# A minibinder on a Microbacterium DUF302 protein

The starting design is an 80-residue minibinder that lays its first and third helices, and the loop after the third, against a DUF302 domain-containing protein from Microbacterium.

Target sequence: MSYRTADEAADHGARRISLRVAAPFDELRARIEAEVPELDRDDLDAVAGGRTPWDDFVRGLAWEAPNGFVRLSSDDLGRVLSVAGRDAAAVGYLLMDWAAAARIHRIEPTALLYLPVRMLLVARGDEVALTLEQPGPHLASFGLNKLTQAGVELDRRLGDLLEALDIARPAALRR

Starting binder: SRERRFQHKARAFFKLLRRSGGKVGDVEAYLRSILEEFKDSDTAIEILQEIVDAAAEMKSIHPKSVATMQAVLQKFKAER

Predicted complex (target, then binder):
């Protein structure tokens, strides 16, 4: 026996934004981690368990995470992969905007597939290759005006984050 | 920069305040350290007051912690 299913597949455009930043890897990593705080498991458990009301959680994020993003993860990929023979520093981040996630969840829960935002730093000589997936096209792919608007807002906040790091806002993340 | 350093300290202060659970020692000490470093900045003191005022409206932050920080700021302002 198998579950009854119905399926649908959709192709959609995606945009990978790649930046070369003339900065030491460890310096840029430290700046990102200072600007995008980590929210530990106890904080999320307090919200899920009802000890922290949602409005308190969002209000607190406005003070602790000025660009709206927190790190769900920081993965030192280079530490492990250097054992495989390529010695290049690399860190992967999953950037969550919980206020945006709540709005998206109310509109179309399956659109949560596209949160958190993925960002990757790779050392390239004296530069850092900073790569990320643009949220806007992902959310627009659902054909719902409110999701498209949520995606545009996420793009704007990513641009604001880059500017806070003294990185020029790429054209893809303008308005 | 000094402004960016203040911003990071202010964010850390809010986090300590949120997590204090009525154990005020560490968060009070941290607030006093910020006040000592930035005592010459009316803007910094105003921002710290805004943080405590915002915390006072949050149900999840222990009232004793808020009241203690309010008292510290009130006394600091009175002695300026």
């Amino acid at each position: 026996m198998s579950y009854r299913t119905a399926d649908e597949a959709a192709d959609h455009g995606a945009r990978r934004i790649s930046l070369r930043v003339a900065a030491p890897f460890d310096e840029l990593r430290a700046r990102i981690e200072a600007e995008v705080p980590e929210l530990d498991r106890d904080d999320l458990d307090a919200v899920a368990g009802g000890r922290t009301p949602w409005d308190d959680f969002v209000r607190g994020l406005a003070w602790e995470a000025p660009n709206g993003f927190v790190r769900l993860s920081s993965d030192d990929l280079g530490r492990v992969l250097s054992v495989a023979g390529r010695d290049a520093a690399a860190v992967g981040y999953l950037l969550m905007d919980w206020a945006a996630a709540a709005r998206i969840h109310r509109i179309e829960p399956t659109a949560l597939l596209y949160l958190p935002v993925r960002m990757l730093l790779v050392a390239r000589g004296d530069e850092v290759a900073l790569t990320l997936e643009q949220p806007g096209p992902h959310l627009a792919s659902f054909g719902l005006n409110k999701l498209t608007q949520a995606g545009v807002e996420l793009d704007r906040r990513l641009g604001d984050l880059l500017e806070a790091l003294d990185i020029a806002r790429p054209a893809a993340l303008r308005r | 920069s000094r402004e960016r350093r203040f911003q990071h300290k202010a964010r850390a202060f809010f986090k300590l305040l949120r997590r204090s659970g009525g154990k005020v020692g560490d968060v009070e000490a941290y607030l006093r350290s910020i006040l000592e470093e930035f005592k010459d900045s009316d803007t910094a003191i105003e921002i710290l007051q805004e943080i405590v005022d915002a915390a006072a409206e949050m149900k999840s932050i222990h009232p004793k912690s808020v009241a203690t920080m309010q008292a510290v700021l009130q006394k600091f302002k009175a002695e300026r």

All structures and binding outcomes here are computational estimates, and none has been measured.

The target surface is largely acidic. From binder helix 1, Arg11 forms a salt bridge with target Glu35, Arg18 with Asp43 and Glu64, and Arg19 with Asp40 and Asp43. Binder Phe14 joins Ile51 and Ala54 of helix 3 around target Trp63, while binder loop residues Met58, Lys59 and Ser60 gather at target Asp56.

Each step makes substitutions in the baseline, meaning the best binder so far, and is compared with it.

## The loop and the middle of helix 1

Step 1. Under Met58 to Lys, the predicted affinity moves sharply downward. Methionine lies against target Asp56 and Arg59, and the variant cannot be placed reliably on the target. Lysine might seem a good partner for the aspartate, but it would also bring positive charge beside the arginine. This spot may prefer an uncharged side chain, and Met58 stays.

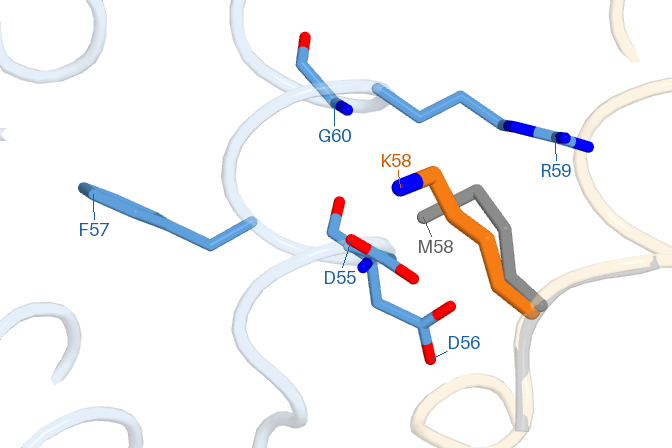
Met58 to Lys, laid onto the baseline pose near target Asp56 and Arg59, with the old side chain gray, the new one orange and target residues blue. Only one of the repeated predictions is pictured each time, with dashes for its possible hydrogen bonds; the text follows the consensus of the predictions, so the two can differ.

Step 2. Once Arg11 is changed to Val, binding is expected to decrease. Arginine pairs with target Glu35 and rests on Pro66, whereas the valine variant has no dependable pose. The lost contacts could matter, but so could the shape of valine, whose branch at the beta carbon suits helices poorly. The baseline is unchanged.

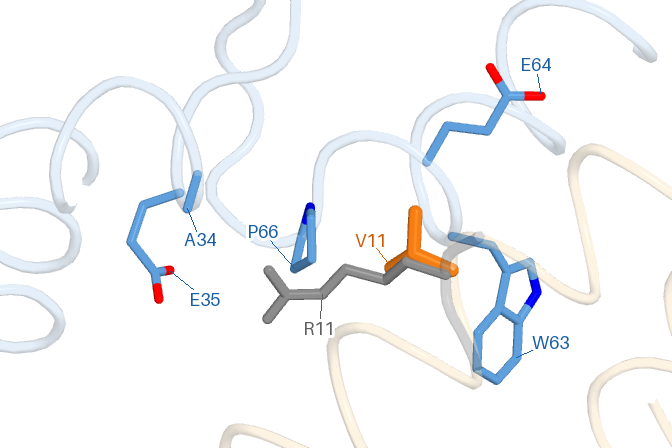
Arg11 to Val, with target Glu35, Glu64 and Pro66.

Step 3. Introduced together, Met58 to Asp and Ser60 to Asp severely compromise the computed affinity. In the baseline, Ser60 touches target Thr52 and hydrogen bonds to Asp56 through both backbone and side chain. The variant's placement is uncertain, but two new carboxylates near Asp56 would plausibly repel it, besides giving up the methionine's packing. Neither is kept.

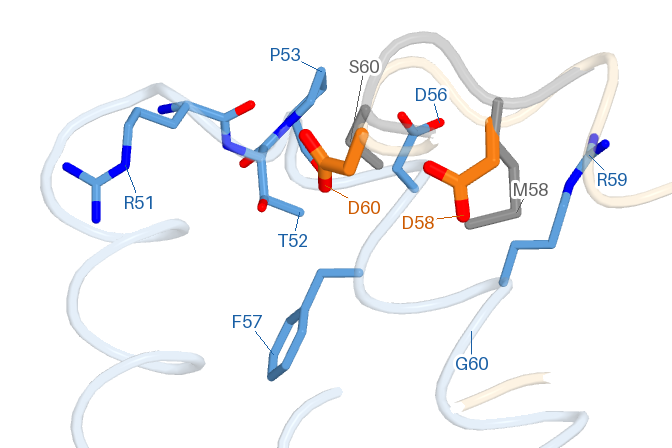
Met58 to Asp and Ser60 to Asp, laid onto the baseline pose near target Thr52, Asp56 and Arg59.

Step 4. Following Phe14 to Ile and Glu50 to Trp, the target is predicted to be bound far less well. The Phe14 ring lies across target Gly60, Trp63 and Glu64, while Glu50 only grazes Trp63. Glycine leaves a flat patch on a helix, which a ring may cover better than isoleucine can. With two changes and no trustworthy pose, the cause stays open, and both are dropped.

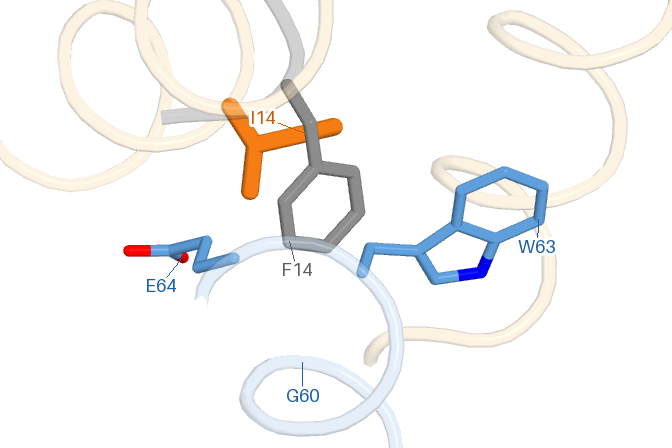
Phe14 to Ile, laid onto the baseline pose near target Gly60, Trp63 and Glu64.

Step 5. The Phe14 to Met and Lys59 to Gln substitutions reduce modelled affinity, and again no clear binding mode emerges. Lys59 holds target Asp56 through its backbone, which glutamine could also do. Suspicion therefore falls on trading a rigid ring for a flexible chain, although this pair cannot establish that. The starting design remains the baseline.

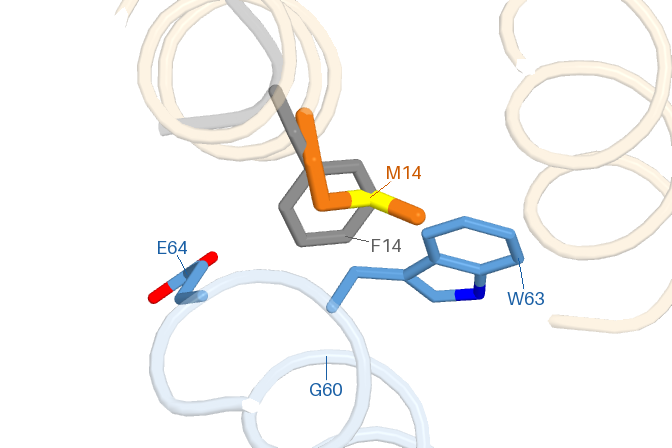
Phe14 to Met, with target Gly60, Trp63 and Glu64.

Step 6. For Phe14 to Tyr with Met58 to Lys, predicted binding is much worse than the baseline's. The changes affect packing at both target Trp63 and Asp56, and the complex cannot be modelled with confidence. Lys58 carried a large penalty alone, so this discarded pair says little about tyrosine.

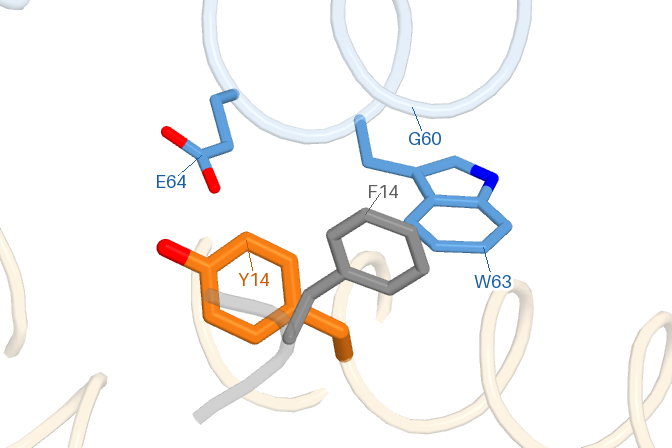
Phe14 to Tyr, beside target Gly60, Trp63 and Glu64.

## The flanks of the interface

Step 7. Under Glu57 to Tyr, the computed affinity hardly moves. Glutamate makes marginal contact with target Arg59, and tyrosine merely brushes Asp56. A larger side chain probably adds little unless it finds a surface to cover. The baseline keeps Glu57.

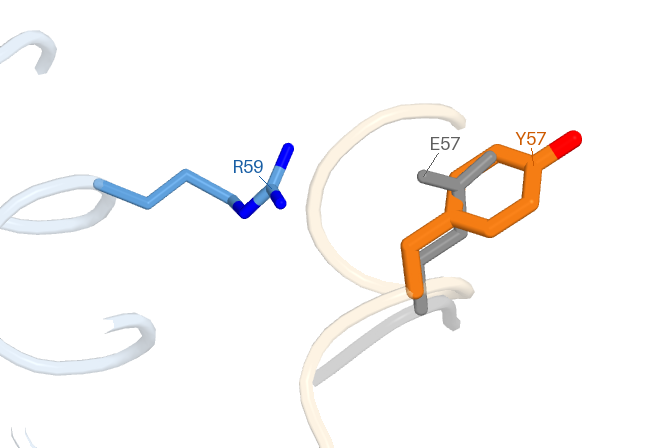
Glu57 to Tyr, with target Arg59.

Step 8. Once Arg19 is changed to Lys, binding is expected to increase. Both residues form salt bridges with target Asp40 and Asp43, as suits a positive charge facing an acidic pair. Lysine carries that charge on a smaller group, but the unchanged contacts do not explain the gain. Lys19 enters the baseline.

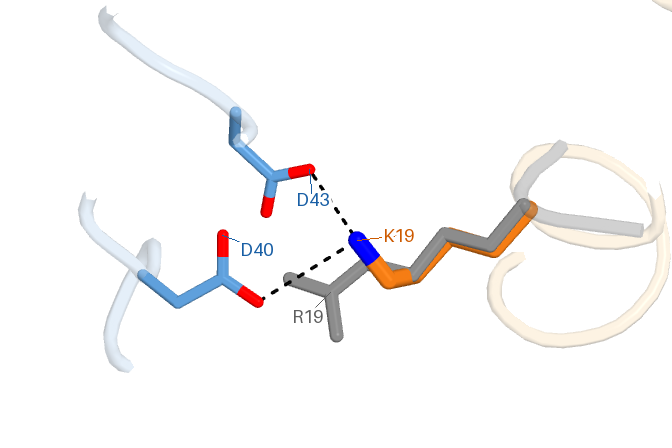
Arg19 to Lys, with target Asp40 and Asp43.

## Around target Trp63 and Arg59

Step 9. Introduced into the binder, Ile51 to Leu and Ala54 to Asp improve the predicted affinity. Leucine sits against target Trp63 as isoleucine did. Asp54 keeps alanine's contact with that ring, and adds a hydrogen bond to it and a salt bridge to target Arg59. Binder Ile47 and Glu50 also settle against Trp63, while Glu57 loses a backbone hydrogen bond to Arg59.

Tryptophan offers a polar NH as well as a hydrophobic face, and with an arginine nearby, one carboxylate can serve both neighbours. That makes Asp54 a plausible source of the gain, though this step does not separate it from Leu51. Both are carried forward.

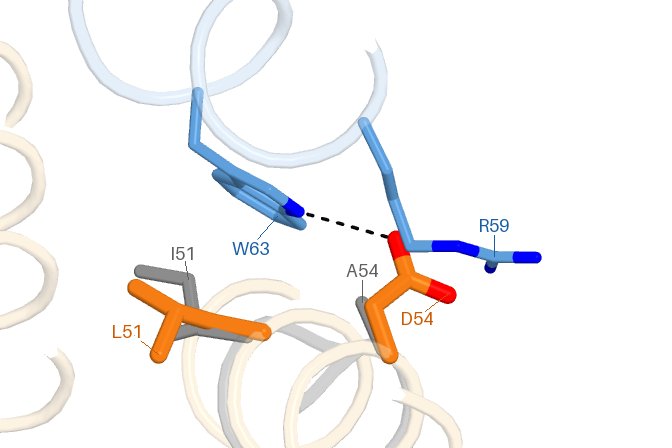
Ile51 to Leu and Ala54 to Asp, with target Arg59 and Trp63.

Step 10. Following Phe14 to Ala and Leu51 to Ala, the target is expected to be held much more weakly. Both alanines still reach target Trp63, but position 14 no longer covers Gly60 or Glu64, and binder Asp54 loses its salt bridge to Arg59. New contacts from binder Arg11 to the backbone of target Ala34, and from Glu57 to target Arg59, apparently cannot replace the missing bulk. The pair is set aside.

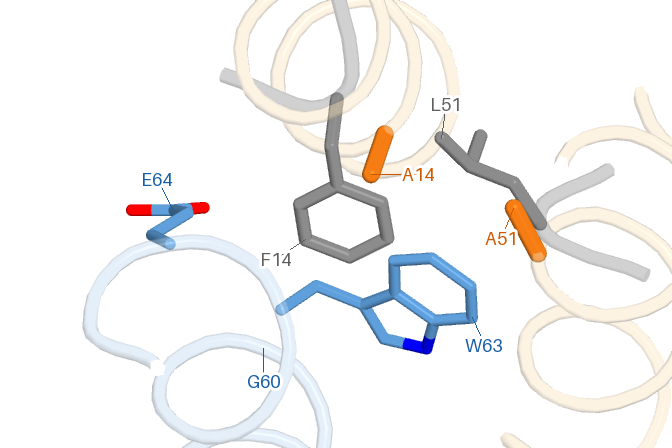
Phe14 to Ala and Leu51 to Ala, with target Gly60, Trp63 and Glu64.

Step 11. The Asp54 to Asn substitution greatly reduces predicted affinity. Asparagine leans on target Arg59 without a salt bridge, and both the hydrogen bond and the packing with Trp63 disappear. Since the two side chains are nearly the same size, this single change points to the carboxylate itself. Asp54 stays.

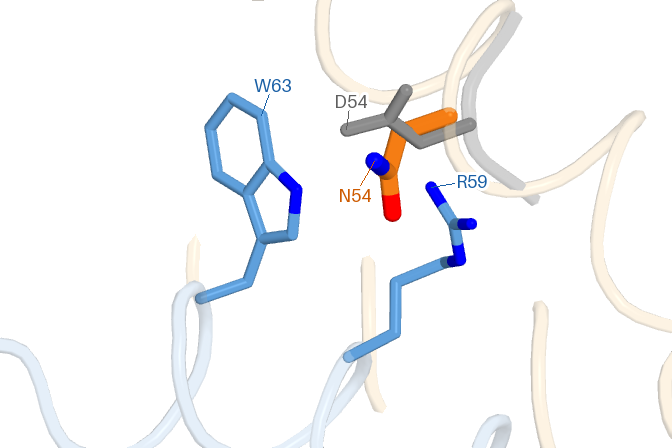
Asp54 to Asn, with target Arg59 and Trp63.

## Along the helices and back to the loop

Step 12. For Arg11 to Ala with Glu57 to Asp, modelled binding is better than the baseline's. Ala11 gives up the salt bridge to target Glu35 and the contact with Pro66, but still touches Glu64. In this baseline Glu57 already pairs with target Arg59, and Asp57 preserves that bridge. Binder Arg4 also gains packing against target Ala164.

Alanine favors helices, and the shorter aspartate has less freedom to lose on binding, so either could contribute. The Glu35 bridge appears dispensable here, which suggests that valine's shape mattered in step 2. Both substitutions join the baseline.

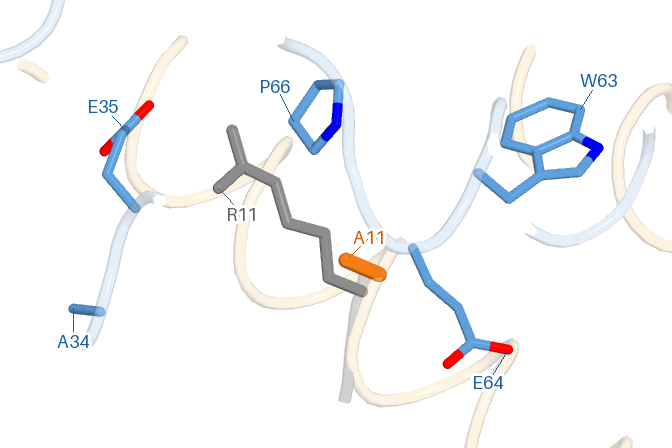
Arg11 to Ala, with target Glu35, Glu64 and Pro66.

Step 13. Under Lys15 to Glu and Ser60 to Thr, the computed affinity falls steeply. Lys15 lies against target Glu64 and Ser60 fits against Thr52 and Asp56, but the variant finds no convincing pose. Glutamate may repel Glu64, and threonine's extra methyl may crowd the loop's hydrogen bonds. The effects cannot be separated, and neither change is retained.

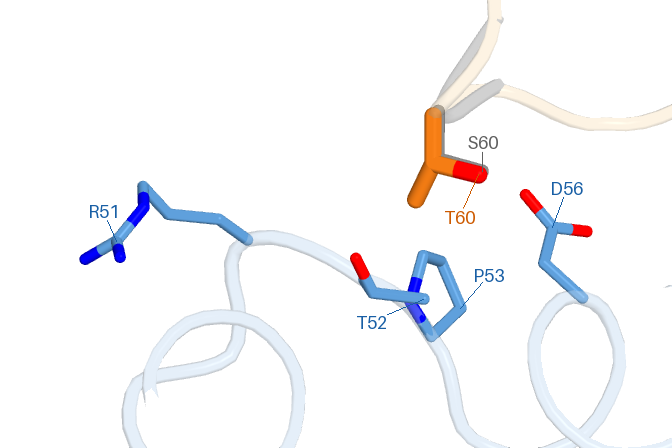
Ser60 to Thr, laid onto the baseline pose near target Thr52, Pro53 and Asp56.

Step 14. Once Leu51 to Ala is considered alone, binding is expected to stay about level. Alanine still touches target Trp63, so bulk at position 51 seems unnecessary. Although the baseline has since changed, this implicates Phe14 to Ala in step 10.

Binder Asp54 also slips from a salt bridge to simple packing on target Arg59 at no evident cost. The penalty for Asn54 may thus involve its lost Trp63 contacts and not only the bridge. The baseline retains Leu51.

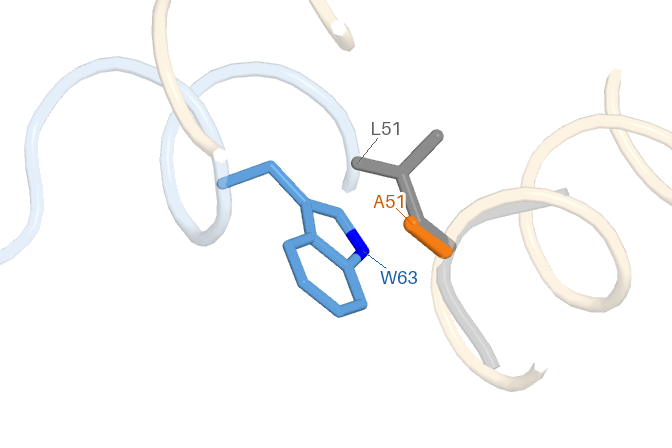
Leu51 to Ala, with target Trp63.

Step 15. Introduced together, Arg4 to Glu and Leu51 to His badly compromise the predicted affinity. Arg4 sits near the like charge of target Arg31, but it also pairs with Asp166, touches Ala164 and hydrogen bonds to that residue's backbone. Glu4 trades all this for a salt bridge to Arg31. His51 stays on target Trp63, while binder Ile47 and Glu50 lose contact with it. Relieving a repulsion apparently does not repay these combined losses, and both changes are dropped.

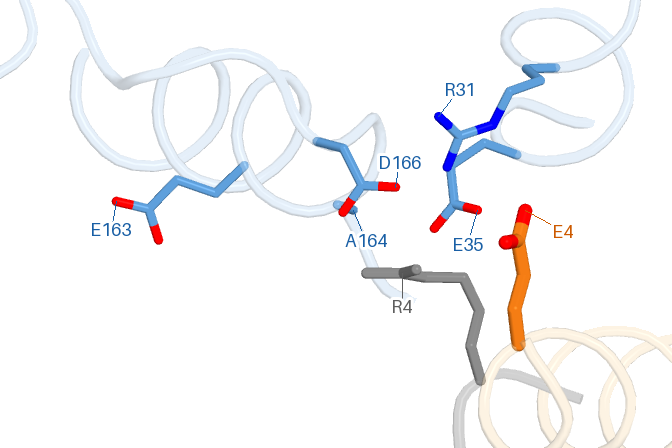
Arg4 to Glu, with target Arg31, Ala164 and Asp166.

Step 16. Following Arg4 to Asp and Lys15 to Val, the target is predicted to be bound less well. Asp4 finds no lasting partner. Val15 still touches target Glu64, though without lysine's complementary charge. Both variants with an acid at position 4 fare poorly, which hints that the arginine's contacts are useful, but each carries a second change. The baseline stands.

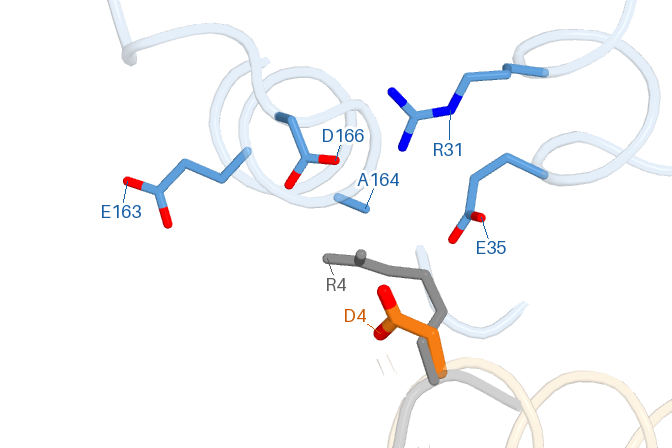
Arg4 to Asp, with target Arg31, Ala164 and Asp166.

Step 17. The Lys19 to Ser and Ser60 to Asn substitutions reduce modelled affinity. Short, neutral Ser19 loses the bridges to target Asp40 and Asp43. Asn60 still touches target Thr52 but lets go of Asp56, and binder Asp57 loses its bridge to Arg59. Binder His8 gains a contact with target Glu35, seemingly too little to offset losses at two acidic sites. Neither substitution is adopted.

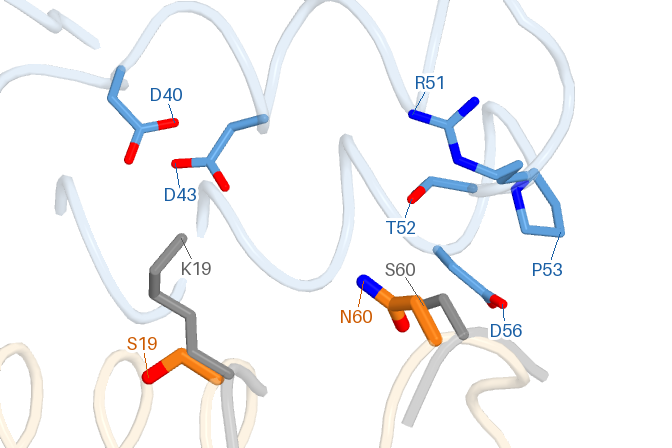
Lys19 to Ser and Ser60 to Asn, with target Asp40, Asp43, Thr52 and Asp56.

## The interface as a whole

The best design is the baseline from step 12, carrying Arg11 to Ala, Arg19 to Lys, Ile51 to Leu, Ala54 to Asp and Glu57 to Asp. It is predicted to bind far better than the starting design, with a confidently modelled interface.

Final binder: SRERRFQHKAAAFFKLLRKSGGKVGDVEAYLRSILEEFKDSDTAIEILQELVDDAADMKSIHPKSVATMQAVLQKFKAER

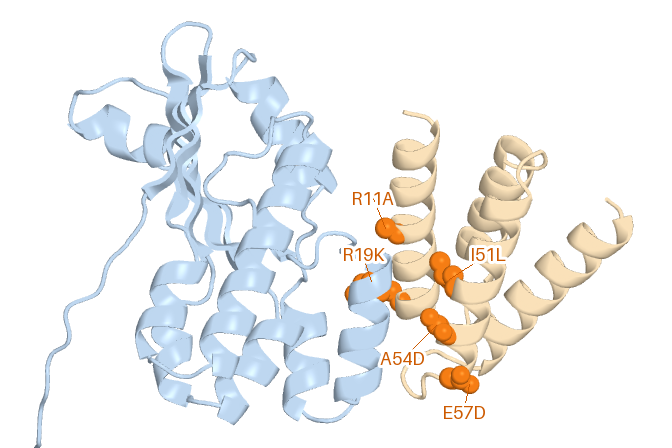
The final complex, with the target pale blue, the binder pale orange and the side chains that differ from the start as orange spheres.

At the centre, the predictions favor phenylalanine at binder position 14, covering target Gly60, Trp63 and Glu64, and aspartate at 54, engaging Trp63 and Arg59. Position 51 accepts a nonpolar residue as small as alanine. Alanine at 11 and aspartate at 57 are favored as a pair.

Along helix 1, they favor positive side chains facing the target's acids, with lysine preferred to arginine at 19. The best design also keeps Arg4 and Lys15, which are varied only in pairs, and Arg18, which is never varied. In the loop, they favor uncharged packing from Met58 and, less certainly, a small hydrogen-bonding serine at 60 beside target Asp56.

The predictions argue against placing charge at 58, removing it at 54 or putting valine at 11. On the weaker evidence of paired substitutions, they also argue against losing the ring at 14 or putting acids at 4, 15 and 60.